# Reshaping a minibinder against an ArsR-type protein

The binder covers a patch of loops and short stretches of helix and strand on its target, a bacterial HTH arsR-type domain-containing protein. This surface mixes aromatic rings with polar and charged side chains.

Target sequence: MTRSLQIKAMASEVRLSILRYLAQAKQHFGHQWSADPETFGVCMTLIAEMLEVSQPTASRHLDILRQAGFITVRRHQKWSYCQRNEAGIQDYLAWLQQQLALPGAAAAANAASGRSPGQTAFRA

Starting minibinder, 81 residues: GKVSVKEIKDFLKEKIGAEADEVFKNDVKHLAKVANREKMSSAYAEFLVEEIAKAYAPGASEKELDKLFKEFKKFVKKIKN

Folding the sequences together gives this model.
């Protein structure tokens, strides 16, 4: 999975919305009863309906997310079901934090040990 | 006109013996909303019709489900004119 594919996949308000909806799949897609929206995945046509876009438009967005490794897609009968790939998203976020030189969870852990200068400032 | 929730319930009862109960009331409401749109989302409506049919006829083949949805589309068109 190339990092430029991941950057492109995240560079869309629509695709970010898809990831947010899938993070709350039971809340947003609870009317899908035959397959658990959290553990099996959310049918592509329900995602298209939520976004108010055409089926081909939703399919293009979901394929971009799939190629970036941010979702998985499984087919059951004639329908495709989409589920967040948490490992892929976490790997990308960790990489992005490093590229932006951001203090992350490691910096927070260091602040708990009393070593990080930036964490001392938070207490002031 | 507009397709009512009651008309969809009657269609489903006639075609597959489904009773519109609390379990599927949201699915039937979504079907009514989709059916009444200027452009009905065929995939979404088809998915919802199939979800209900699988609950009441879990052995239905894909061909039987496709036929049911074709009948649903004709039913909607007849009401909306």
């Amino acid at each position: 999975m190339t990092r430029s594919l991941q950057i492109k996949a995240m560079a869309s308000e629509v695709r970010l919305s898809i990831l947010r909806y899938l993070a709350q799949a039971k809340q947003h897609f609870g009317h899908q009863w035959s397959a658990d929206p959290e553990t099996f995945g959310v049918c592509m046509t329900l995602i298209a309906e939520m976004l108010e876009v055409s089926q081909p438009t939703a399919s293009r967005h979901l394929d971009i997310l799939r190629q970036a490794g941010f979702i998985t897609v499984r087919r059951h009968q004639k329908w495709s079901y989409c589920q967040r790939n948490e490992a892929g998203i976490q790997d990308y976020l960790a990489w992005l934090q490093q590229q932006l030189a951001l203090p992350g969870a490691a910096a927070a852990a260091n602040a708990a040990s009393g070593r990080s200068p930036g964490q001392t400032a938070f207490r002031a | 006109g507009k397709v009512s929730v009651k008309e969809i319930k009657d269609f489903l009862k006639e075609k597959i013996g489904a009773e519109a109960d609390e379990v599927f009331k949201n699915d039937v409401k979504h079907l009514a909303k989709v059916a009444n749109r200027e452009k009905m989302s065929s995939a979404y409506a088809e998915f919802l019709v199939e979800e209900i049919a699988k609950a009441y006829a879990p052995g239905a083949s894909e061909k039987e489900l496709d036929k049911l949805f074709k009948e649903f589309k004709k039913f909607v068109k007849k009401i909306k004119n």

Binder helix 2 meets the target loop carrying H31 and W33. Binder helix 3 reaches that loop too, and also lies against target T45, L46 and E49 on a helix, W79 and Y81 on a strand, and K78 in the adjoining loop.

All structures and outcomes here are computed, by predicting each complex and evaluating its interface, rather than measured. Each trial mutates the working design, the best so far, and is compared with it.

## The helices behind the interface

Trial 1 makes L12->F/V34->A in binder helices 1 and 2, where neither residue has a lasting contact with the target. The result is a predicted gain, and both mutations enter the working design. The new side chains make no lasting contact either, but binder V23 now rests on target W33, and binder N26 on target H31. Repacking within the binder may adjust how helix 2 meets this loop.

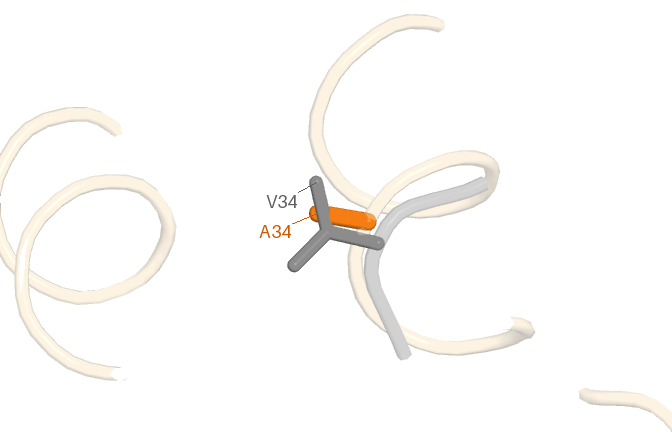
Binder V34->A, with the old side chain gray and the new one orange; target residues, blue in close-ups, are too distant to appear here. Here and below, any dashes link polar atoms that lie close in one sampled model; a bond that most other predictions lack is treated as absent in the text.

## Around target K78 and W33

Trial 2 is E46->K/E62->G. Binder E46 forms a salt bridge with target K78 and leans on target W79, while binder E62 touches the same lysine. A large predicted loss follows, and the binder can no longer be placed reliably. Putting a positive charge beside target K78 is a likely cause, although glycine may also loosen helix 4.

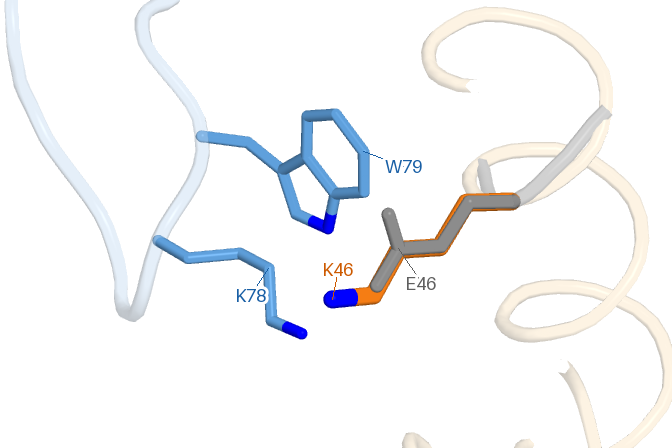
Binder E46->K, overlaid on the earlier pose, beside target K78 and W79.

In trial 3, H30->R/E51->R replaces binder H30, which lies against target H31, and binder E51, which touches target W33 and hydrogen-bonds to target W33 and S34. The predicted loss is large, with no dependable binding arrangement. Arginine's side chain cannot accept hydrogen bonds from backbone amides as glutamate's can, which may matter, though either mutation could be responsible.

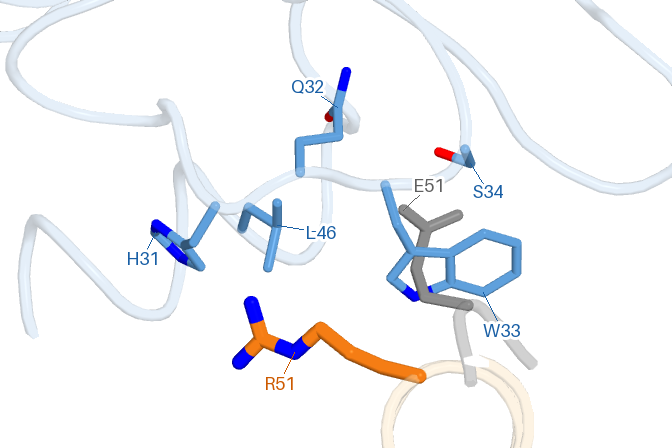
Binder E51->R with target H31, Q32, W33, S34 and L46.

Trial 4, E46->T/A55->W, changes the glutamate paired with target K78 and an alanine resting on target W33. It brings a large predicted loss and leaves the binder's position uncertain. Threonine cannot supply the salt bridge, and tryptophan may crowd the target's ring.

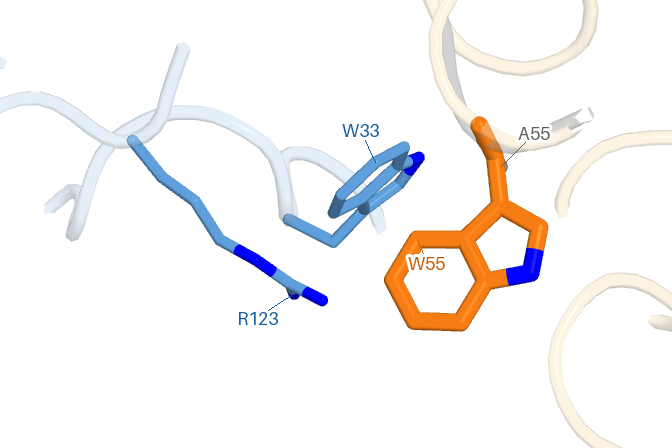
Binder A55->W, overlaid on the earlier pose, with target W33 and R123.

Trial 5 applies N26->T/E46->W, where binder N26 touches target H31 and binder E46 engages target K78 and W79. The outcome is a large predicted loss, without a trustworthy model of the complex. Three different replacements of binder E46 now share this result, suggesting that its negative charge matters, although none is tested alone.

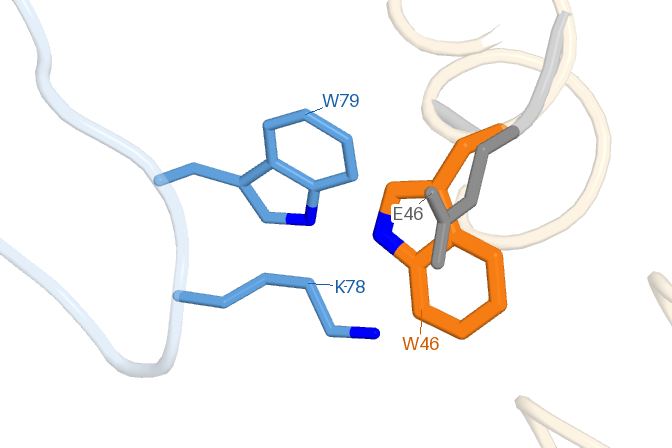
Binder E46->W, overlaid on the earlier pose, next to target K78 and W79.

## Along the target helix at T45 and L46

Trial 6 is D27->G/Y44->I. Binder D27 hydrogen-bonds to target W33, while binder Y44 covers target L46 and E49 and makes a backbone hydrogen bond to target T45. The pair produces a large predicted loss, and no clear placement emerges. Isoleucine probably cannot cover the same surface as the ring, and glycine may destabilize helix 2.

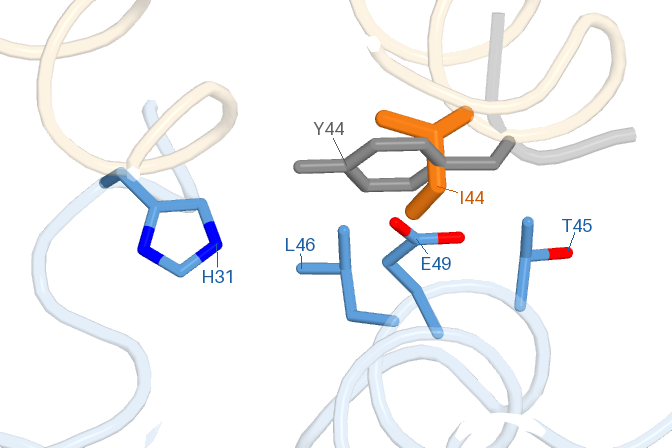
Binder Y44->I among target H31, T45, L46 and E49.

Trial 7 makes S41->N/F47->I. Binder S41 only grazes target E49, whereas binder F47 nestles among target Q32, C43, T45, L46, W79 and Y81. There is a large predicted loss, with the complex too uncertain to show new contacts. The phenylalanine mutation is the likelier cause, since a smaller, branched side chain would fill this largely hydrophobic site poorly.

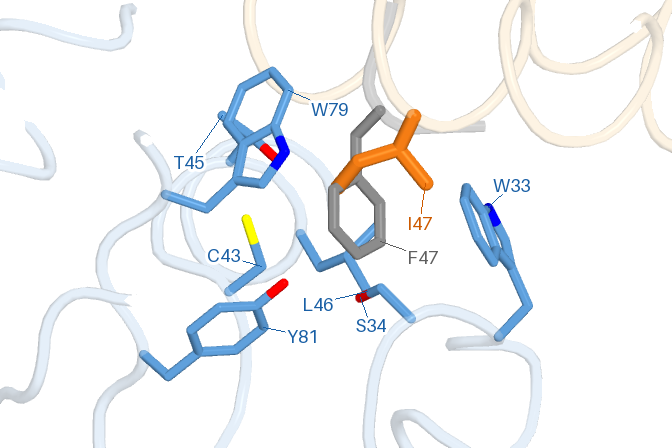
Binder F47->I surrounded by target W33, S34, C43, T45, L46, W79 and Y81.

In trial 8, Y44->P/E62->S replaces the tyrosine on the target helix and the glutamate touching target K78. This gives a large predicted loss and no reliable docking. Proline removes the aromatic surface and constrains the backbone, which could disturb the hydrogen bond to target T45; the serine may contribute too.

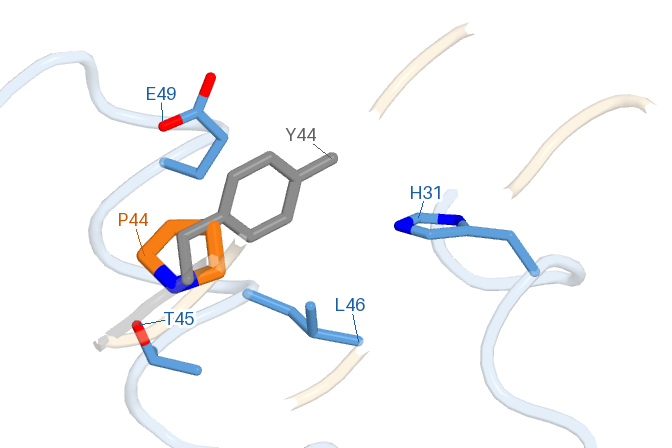
Binder Y44->P, overlaid on the earlier pose, with target H31, T45, L46 and E49.

## Beside target W79 and around the rim

Trial 9 is D27->L/E50->D. Binder D27 hydrogen-bonds to target W33, and binder E50 forms a salt bridge with target K78 while touching and hydrogen-bonding to target W79. A predicted gain results, and both mutations are carried forward.

The shorter D50 keeps the salt bridge and hydrogen bond, while L27 merely brushes target H31 and W33. Binder E51 shifts its packing from target W33 to S34, giving up a backbone hydrogen bond to the former, and binder K54 loses its bond to target Q77. These contacts do not explain the gain. Aspartate may sacrifice less flexibility on binding, or leucine may steady helix 2.

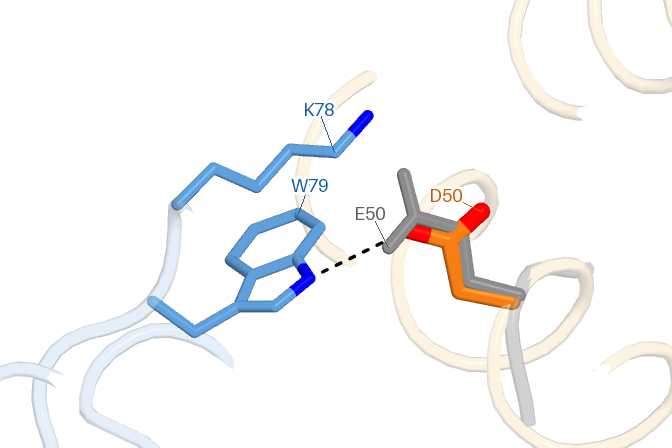
Binder E50->D beside target K78 and W79.

Trial 10, K9->E/I79->V, alters residues in binder helices 1 and 4 that have no persistent target contact. The prediction is essentially unchanged, so the working design stays. Neither new residue engages the target. Binder D50 loses its salt bridge with target K78, hinting that this particular pairing is dispensable.

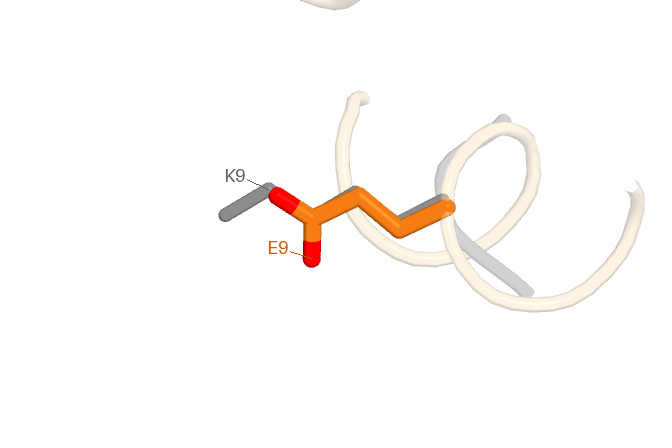
Binder K9->E, with no target residue near enough to draw.

Trial 11 makes V23->R/D50->Y, where binder V23 rests on target W33 and binder D50 bonds to target K78 and W79. The predicted effect is neutral, and the mutations are not kept. R23 still lies on target W33, Y50 packs against target K78 and W79, and binder E51 shifts back from target S34 toward W33. Aromatic packing may compensate for the missing polar bonds.

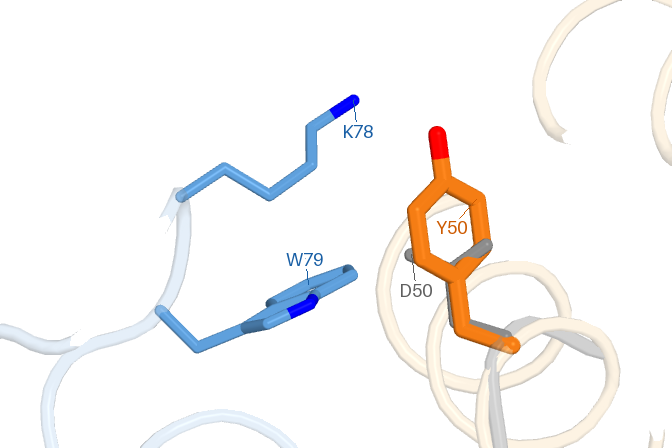
Binder D50->Y with target K78 and W79.

In trial 12, D50->M/K70->E changes the same aspartate and a helix 4 lysine with no regular target contact. The design suffers a large predicted loss, leaving its binding mode unresolved. Methionine offers neither aspartate's polar bonds nor tyrosine's flat ring, which may explain this, but the charge reversal could also upset the binder itself.

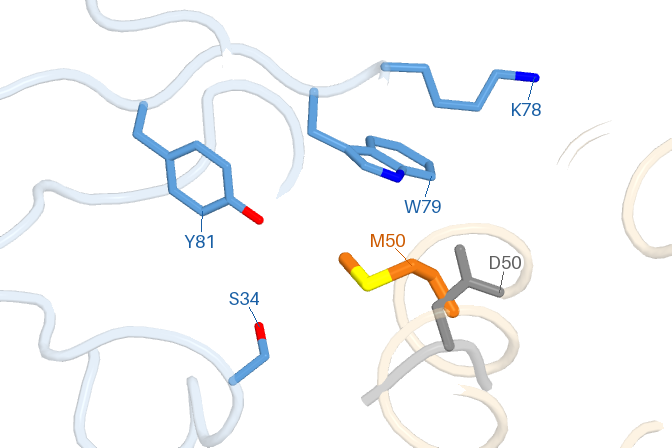
Binder D50->M near target S34, K78, W79 and Y81.

## The target H31 loop and the neighboring aromatic contacts

Trial 13 is N26->E/A55->K, at binder positions touching target H31 and W33, respectively. Neither a gain nor a loss is predicted, and the working design is retained. Both new side chains keep those contacts, and binder E51 regains a backbone hydrogen bond to target W33. These positions seem exposed enough to tolerate long, charged residues.

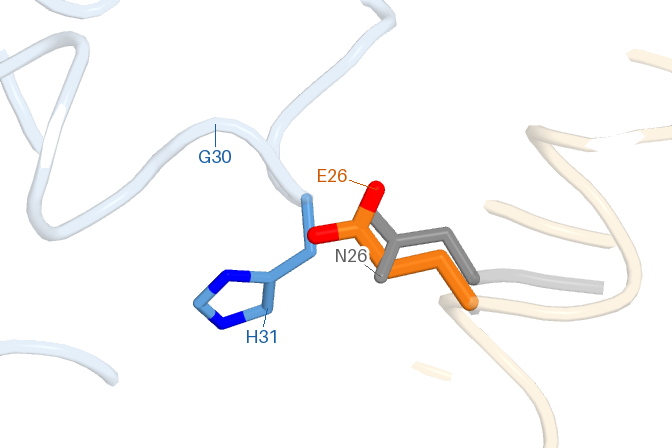
Binder N26->E next to target G30 and H31.

Trial 14, F47->Y/D50->G, changes the phenylalanine seated between the target's helix and strand, along with the aspartate bonded to target K78 and W79. The predicted loss is large. Y47 keeps target C43, T45, L46 and W79 but loses Q32 and Y81, and G50 makes no stable contact.

Elsewhere, binder V23 leaves target W33, and binder Y44 loses its bond to target T45. Binder H30, K33 and R37 gain contacts with target W33, H31 and E49, respectively. The added hydroxyl may fit poorly, or glycine may weaken helix 3, shifting the interface.

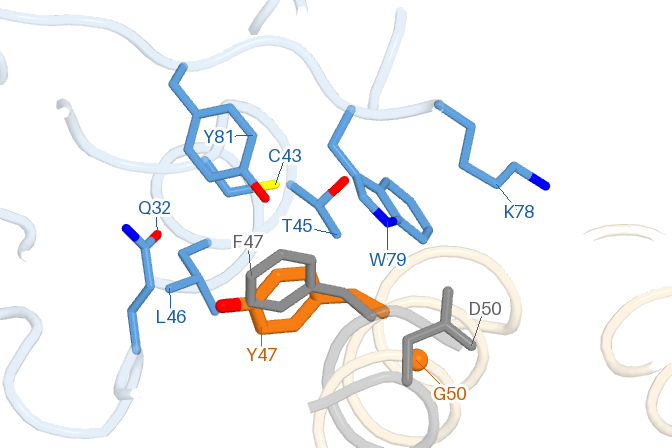
Binder F47->Y/D50->G with target Q32, C43, T45, L46, K78, W79 and Y81.

Trial 15 makes H30->N/Y44->Q. Binder H30 lies against target H31, and binder Y44 now hydrogen-bonds to that histidine as well as contacting target T45, L46 and E49. A large predicted loss ensues, with no credible placement. Amides can still form hydrogen bonds, so the missing ring surfaces are a plausible cause.

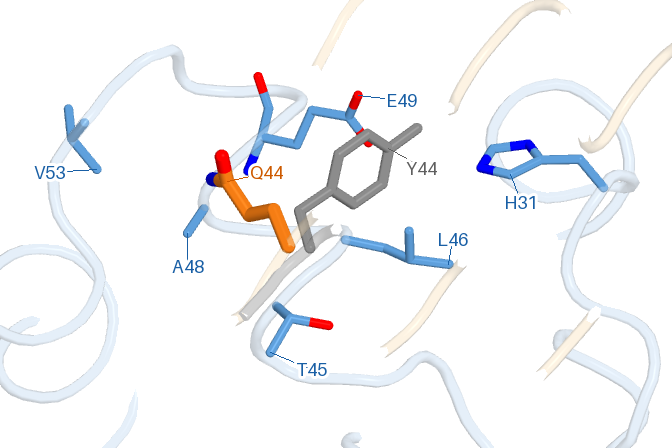
Binder Y44->Q among target H31, T45, L46, A48, E49 and V53.

Trial 16, N26->A/H30->S, shortens two binder residues that both touch target H31. The result is a predicted loss. A26 has no lasting contact and S30 only skims the histidine, suggesting that these small side chains lack the reach to cover it.

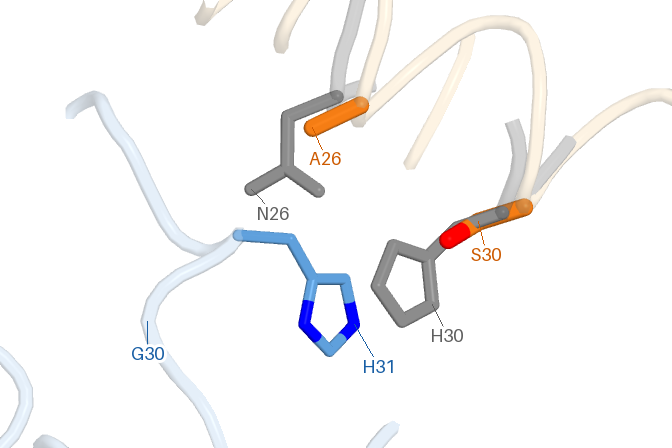
Binder N26->A/H30->S beside target G30 and H31.

## The whole interface

The best design comes from trial 9 and carries L12->F/D27->L/V34->A/E50->D. It shows a large predicted gain over the start, and its interface is modelled with confidence.

Final sequence: GKVSVKEIKDFFKEKIGAEADEVFKNLVKHLAKAANREKMSSAYAEFLVDEIAKAYAPGASEKELDKLFKEFKKFVKKIKN

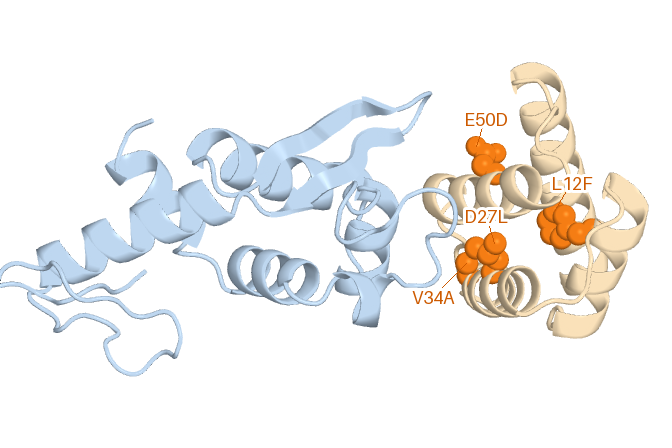
The final complex, with the target pale blue, the binder pale orange and the side chains that differ from the start as orange spheres.

Because mutations come in pairs, individual preferences remain inferences. The predictions favor an interface carried by binder helix 3: phenylalanine at 47 between the target's helix and strand, tyrosine at 44 over target L46 and E49, glutamate at 46 against target K78, and glutamate at 51 to bond with target W33 and S34. Binder position 50 suits aspartate, with tyrosine apparently tolerated, and histidine at binder 30 suits target H31.

Binder positions 23, 26 and 55 can accept long, charged side chains, and mutations behind the interface are worth exploring. The predictions disfavor removing the acids at binder 46 and 51, replacing the rings at 30, 44 and 47 with nonaromatic residues, and combining a hydroxyl at 47 with glycine at 50.